Designing a minibinder against the toxin RelE

The target was RelE, the toxin of a bacterial toxin-antitoxin module. Its site was a mostly helical surface where hydrophobic side chains lay among lysines and arginines.

Target sequence: MKPAIFHPAARETIRAFPTAVKRDLGKAILDLQKGHHLGMPLSRPMPEVAVGVEELRIRDEAGIYRTFYFKKSKRGILIPHACVKKTQKTPKHEVALARKRLKEMWDEEQQTHDRA

Starting binder, 63 residues: MIEKVSEALKVFIIIDNMELISEIKKEGKNYVVYGRFKDENGETRILKFTFDEELNVEVEVVQ

Predicted starting complex, target first:
């Protein structure tokens, strides 16, 4: 089973999500760790972030809770960014943050295998 | 199987900042474990996790 690896900022954002959202999110991430494919409407490709990046989408009355992930890393399932917005489209600012944070995780991966 | 359940619990521990308060106990074909976390109001909540042999999980708020 692949580990799930959170960018610190994504982890803190997710911790602030409502309990029901976090339950659904945890189940979805576990399925990814088991090697399961997640499809629409729960997960969608986000190539504007990077090839192989996908977005988990969980909705409540406050909006759409989005968690970006990349599952092609040798480390496991990378989770660089999360956000909540009411819009159907992911705002360009959030896409840029996801890309930046994914790069940070890739750079960190190159520098250390002993942090775990 | 206990090791796989322990690994599967990590995502929930991280997301909730949760503390396990029981061992992982086999009950028939299922694996049961309890954890606690503080909700947004500072109230302690207890979660019951039930995993099957395929690591499908049911989570129940028991407090």
């Amino acid at each position: 089973m692949k580990p799930a690896i959170f960018h610190p900022a994504a982890r803190e954002t997710i911790r602030a999500f409502p309990t029901a959202v976090k339950r659904d999110l945890g189940k979805a991430i576990l399925d990814l760790q088991k090697g399961h494919h997640l499809g629409m409407p729960l997960s969608r490709p986000m190539p504007e972030v990077a090839v192989g990046v996908e977005e988990l989408r969980i909705r409540d009355e406050a909006g759409i809770y989005r968690t970006f992930y990349f599952k092609k890393s040798k480390r496991g399932i990378l989770i660089p960014h999360a956000c909540v917005k009411k819009t159907q489209k992911t705002p360009k600012h959030e896409v840029a943050l996801a890309r930046k944070r994914l790069k940070e995780m890739w750079d960190e991966e190159q520098q250390t295998h002993d942090r775990a | 199987m206990i090791e796989k359940v322990s690994e599967a619990l990590k995502v929930f521990i991280i997301i909730d900042n949760m503390e396990l308060i029981s061992e992982i106990k086999k009950e028939g074909k299922n694996y049961v474990v309890y954890g606690r976390f503080k909700d947004e109001n500072g109230e302690t909540r207890i979660l019951k996790f039930t995993f099957d042999e395929e690591l499908n999980v049911e989570v129940e708020v028991v407090q």

The binder's first helix lay against RelE Phe6, Lys22, Gly26 and Ile29, while its fourth strand ran past RelE Arg23, Lys27, Leu30 and Lys34. All structures and binding outcomes here were predicted computationally, and none was measured. In each round, a script mutated the best design so far, called the parent.

Round 1. E7Q/F37W/L47I changed the binder's helical Glu7, which rested on RelE Met1, and strand residues Phe37 and Leu47, which grazed RelE Thr19 and Arg23, respectively. The modelled interface deteriorated. Gln7 added a hydrogen bond to the target backbone and Trp37 settled against Thr19, so the contacts did not explain the loss.

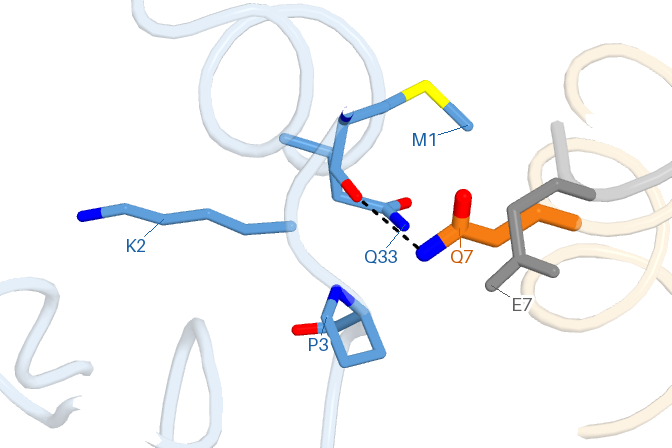
E7Q near RelE Met1 and Gln33, with the old side chain gray, the new one orange and target residues blue. Here and below, any dashes link polar atoms that lie close in one sampled model; a bond that most other predictions lack is treated as absent in the text.

Round 2. V11F enlarged a helix residue that touched RelE Ile29. Computed binding went down. The ring also reached target Phe6, Leu25 and Gly26, but binder Phe12, Ile14 and Asn17 lost contacts, suggesting that its bulk displaced its neighbors.

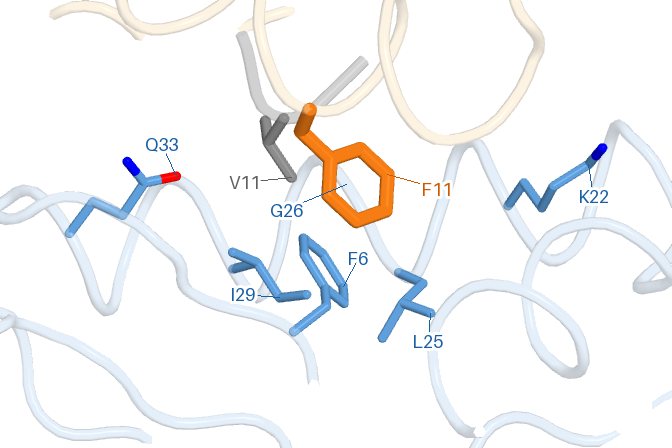
V11F beside RelE Phe6, Leu25, Gly26 and Ile29.

Round 3. I15Y/V57W/V59Y replaced helical Ile15, nestled among RelE Phe6, Ile14 and Lys22, and fourth-strand residues Val57, against RelE Lys27 and Leu30, and Val59, against RelE Arg23. The predicted loss was large. The binder could not be placed reliably, perhaps because the aromatic rings needed too much room.

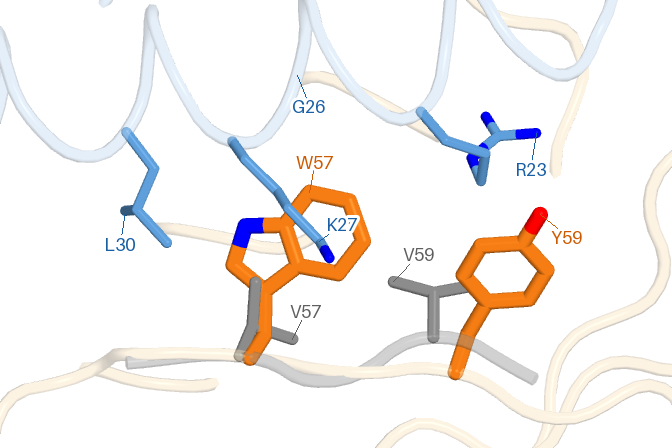
V59Y and V57W overlaid on the parent's pose, near RelE Arg23, Lys27 and Leu30.

Round 4. A8V/I15R/F37V altered helical Ala8, which met RelE Leu30, along with Ile15 in its hydrophobic patch and Phe37 near RelE Thr19. This was predicted to be severely damaging. No dependable binding geometry emerged. Burying a charge at binder position 15 was a plausible cause, though it was not isolated.

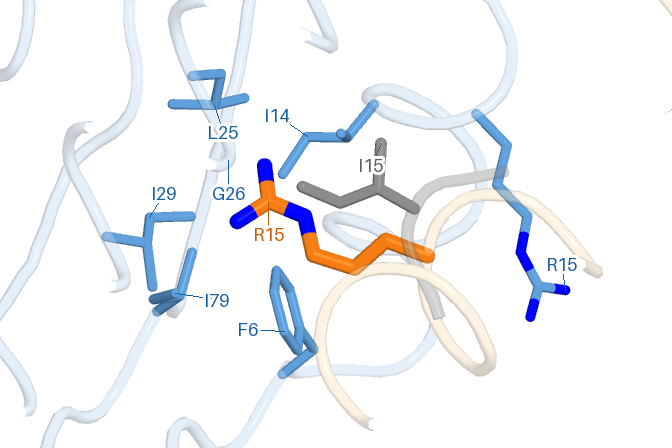
I15R overlaid on the parent's pose, among RelE Phe6, Ile14 and Leu25.

Round 5. I15A trimmed the side chain that touched RelE Phe6, Ile14 and Lys22. Computed binding fell sharply. Ala15 stayed against Lys22 and made a backbone hydrogen bond to it, but no longer reached the hydrophobic residues. Filling that patch appeared to anchor the helix.

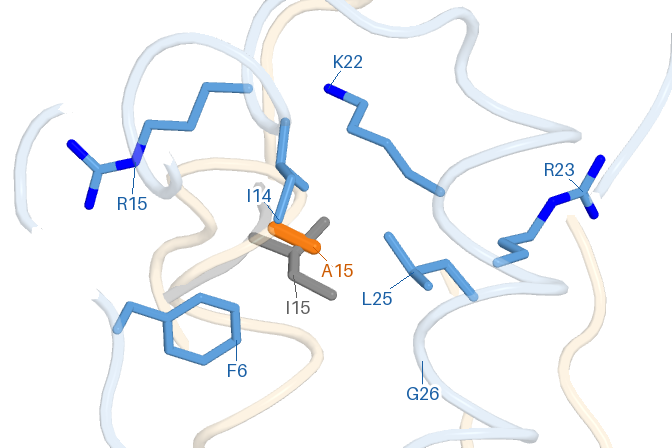
I15A facing RelE Phe6, Ile14 and Lys22.

Round 6. F12N/F51W/E58Q changed helical Phe12, which covered RelE Gly26 and Lys27, and strand residues Phe51 and Glu58, which skimmed RelE Leu30 and Lys27. The combination was computed to be highly unfavorable. The binder's placement became uncertain. Losing a ring over the flat surface left by glycine may have mattered, but the other mutations could share the blame.

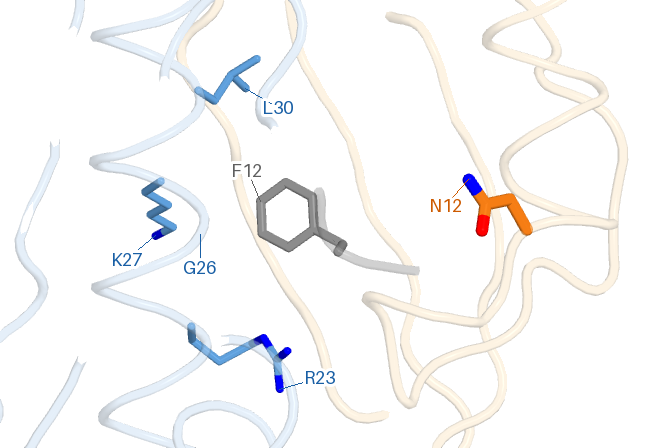
F12N overlaid on the parent's pose, near RelE Gly26 and Lys27.

Round 7. V59T exchanged a methyl for a hydroxyl where the fourth strand leaned on RelE Arg23. The modelled interface improved, and this variant became the parent. Thr59 kept the same contact, leaving the cause unclear, although a polar group of similar shape might suit an arginine neighbor.

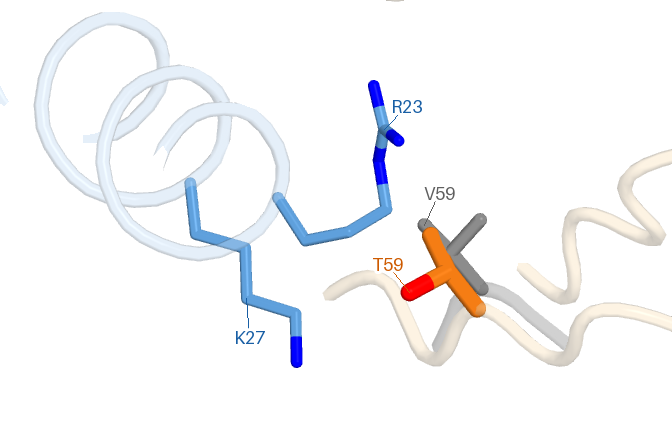
V59T beside RelE Arg23 and Lys27.

Round 8. E7F/I14E/N17D changed Glu7, on RelE Met1, and loop residue Asn17, on RelE Arg15. It also replaced the binder's helical Ile14, which touched RelE Phe6 and Arg11 and made a backbone hydrogen bond to Arg15. A predicted loss followed. Glu14 and Asp17 formed salt bridges to Arg11 and Arg15, respectively, and Phe7 spread across RelE Met1, Lys2 and Pro3. These added contacts offered no clear reason for the result.

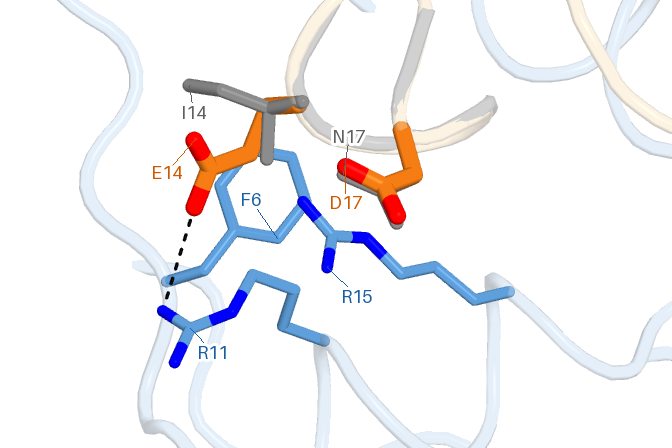
I14E and N17D near RelE Phe6, Arg11 and Arg15.

Round 9. I14E/D16F/N17D combined the same acidic mutations with replacement of helical Asp16, which formed salt bridges to RelE Lys22 and Arg23. Computed binding rose greatly, and all three were carried forward. Phe16 lay against those same residues, probably using the hydrocarbon parts of their side chains. Glu14 paired with RelE Arg11 and Arg15, Asp17 with Arg15, and Thr59 gained hydrogen bonds to Arg23. This round alone could not apportion the credit.

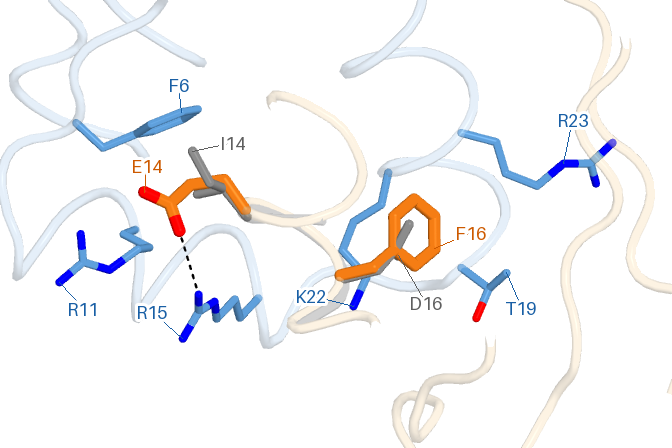
I14E and D16F with RelE Arg11, Arg15, Lys22 and Arg23.

Round 10. E14Q/F16E/D17M replaced the acids paired with RelE Arg11 and Arg15 and the ring on RelE Lys22 and Arg23. The modelled interface deteriorated badly. Glu16 formed a salt bridge to Lys22 but did not reach Arg23, and the bridges from binder positions 14 and 17 vanished. Either loss could have contributed.

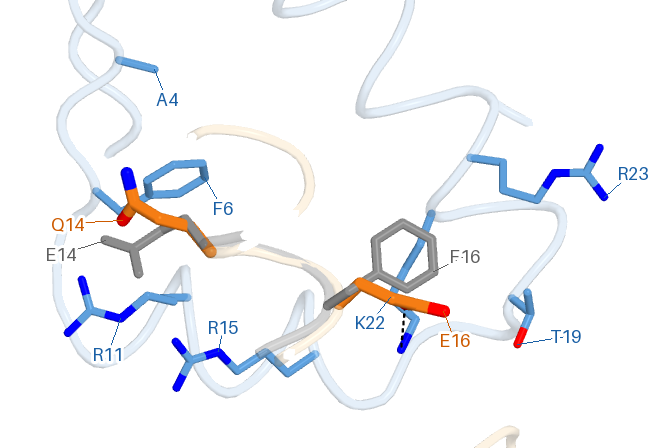
E14Q and F16E near RelE Phe6, Arg15, Lys22 and Arg23.

Round 11. F16Y/D17Q/E40L altered that same ring, the loop acid paired with RelE Arg15, and loop residue Glu40, which touched RelE Pro18 and hydrogen-bonded to Thr19. The set was computed to be unfavorable. Tyr16 hydrogen-bonded to the target backbone, but Gln17 made no salt bridge, Leu40 moved to RelE Ala16, and Thr59 lost its hydrogen bonds. Together, the lost polar contacts may have outweighed the new ones.

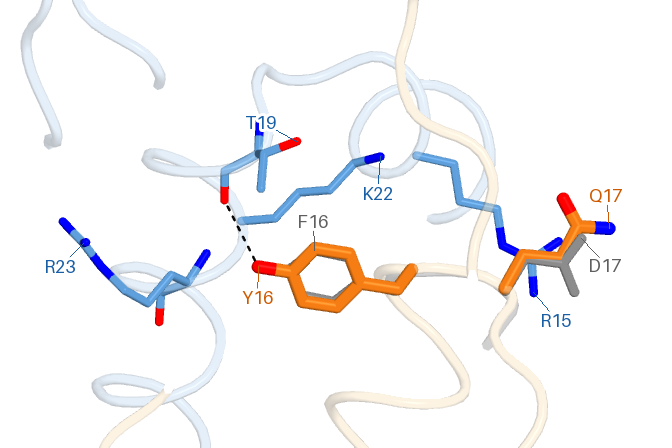
F16Y and D17Q beside RelE Arg15, Thr19, Lys22 and Arg23.

Round 12. F16D alone returned the ring on RelE Lys22 and Arg23 to the original aspartate. Computed binding dropped steeply. Asp16 regained a salt bridge to Lys22, while Glu14 lost its bridge to RelE Arg15 and Thr59 its bonds to Arg23. This singled out Phe16 as important, probably both for its own packing and for seating other contacts.

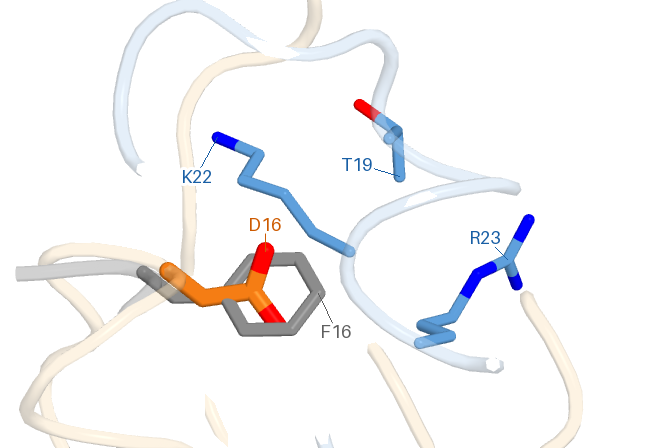
F16D next to RelE Thr19, Lys22 and Arg23.

Round 13. A8F put a ring in place of the helix methyl that met RelE Leu30. It was predicted to be damaging. Phe8 additionally touched target Met1, Gln33 and Lys34, but may have crowded a space better suited to a small residue.

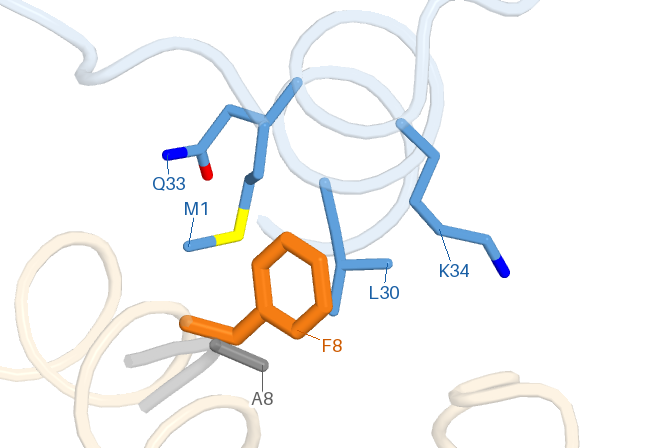
A8F among RelE Met1, Leu30, Gln33 and Lys34.

Round 14. E7K/E14I/D17N reversed the charge beside RelE Met1 and reverted the acids paired with RelE Arg11 and Arg15. Computed binding was essentially unchanged, so the parent stayed. Lys7 only brushed Met1, and binder Ile14 and Asn17 touched the arginines without salt bridges. Those bridges therefore seemed dispensable, unless E7K had offset their loss.

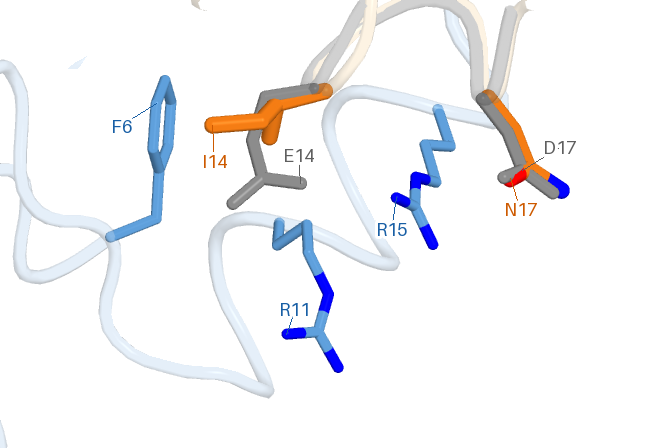
E14I and D17N facing RelE Phe6, Arg11 and Arg15.

Round 15. I15E/V57E/E60Q changed Ile15 in the patch around RelE Phe6, Val57 against RelE Lys27 and Leu30, and fourth-strand Glu60, just within reach of RelE Arg23. The result was a heavy predicted loss. The binder shifted: Glu15 paired with RelE Arg11, Glu14 lost its salt bridges, Glu57 left Leu30, and Gln60 found no consistent partner. Charges at formerly hydrophobic contacts likely drove the rearrangement.

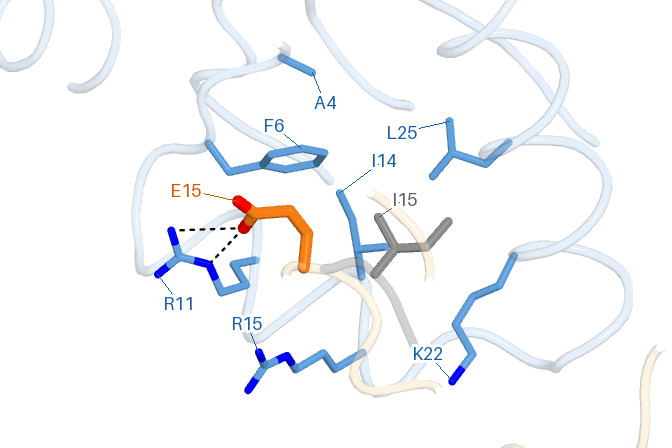
I15E among RelE Phe6, Arg11, Ile14 and Arg15.

Round 16. T59H replaced the strand threonine that hydrogen-bonded to RelE Arg23. The modelled interface deteriorated. His59 retained such bonds, added another to the arginine's backbone and pressed against it, so the contacts did not account for the decline. Threonine's branched shape may simply have suited the strand better.

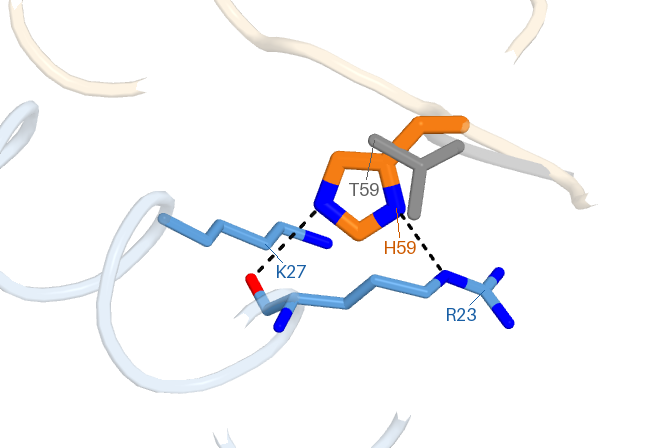
T59H beside RelE Arg23 and Lys27.

Round 17. E14T removed the helix charge that paired with RelE Arg11 and Arg15 next to Phe6. It was predicted to be tolerated, with no clear gain, and the parent was kept. Thr14 touched Phe6 and Arg11 and preserved the backbone hydrogen bond to Arg15, again suggesting that charge was optional here.

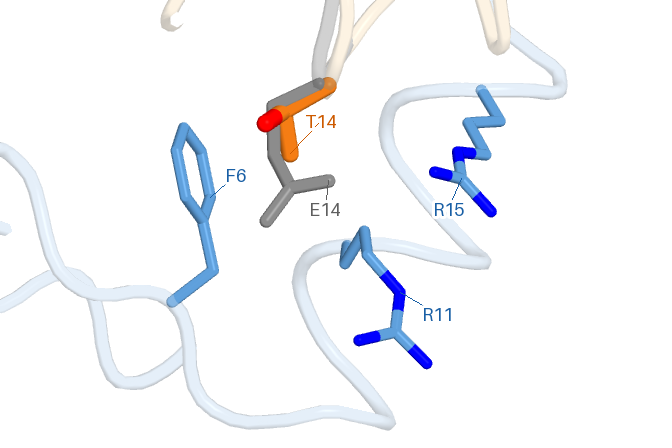
E14T near RelE Phe6, Arg11 and Arg15.

Round 18. E40N shortened and neutralized the loop residue engaging RelE Pro18 and Thr19. Computed binding held about level, and the mutation was not retained. Asn40 instead hydrogen-bonded to the backbone of RelE Ala16, possibly an even trade at the interface's edge.

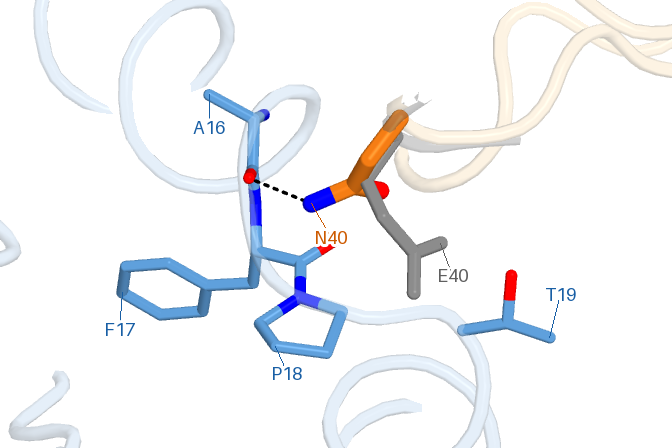
E40N beside RelE Ala16, Pro18 and Thr19.

The best design came from round 9 and carried I14E/D16F/N17D/V59T. It showed a large predicted gain over the start, with a confidently modelled interface.

Final sequence: MIEKVSEALKVFIEIFDMELISEIKKEGKNYVVYGRFKDENGETRILKFTFDEELNVETEVVQ

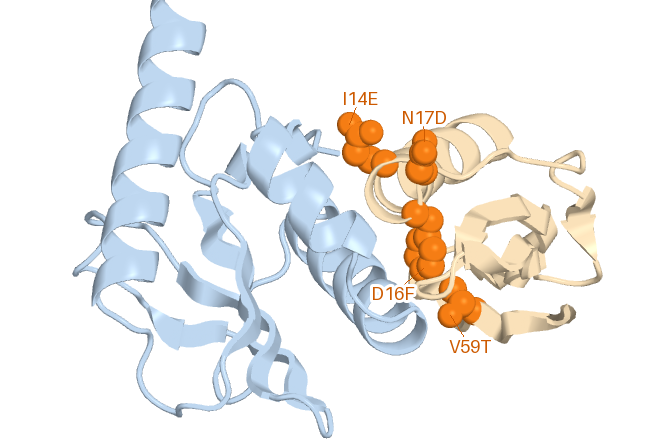
The final complex, with RelE pale blue, the binder pale orange and side chains that differ from the start as orange spheres.

Against this target, the predictions favored a hydrophobic helix face despite the site's many positive charges. The clearest requirements were binder Ile15, filling the patch at RelE Phe6 and Ile14, and binder Phe16, lying along RelE Lys22 and Arg23. On the fourth strand, small, polar Thr59 was preferred to valine or histidine. Hydrophobic Phe12 and Val57 also looked worth keeping, although they were changed only alongside other residues. Binder positions 14 and 40 were more permissive, and the Asp17 salt bridge was never shown to be necessary.

The predictions argued against aromatic bulk at binder Ala8 or Val11, shrinking Ile15 or probably charging it, and trading Phe16 for an acid to gain a salt bridge.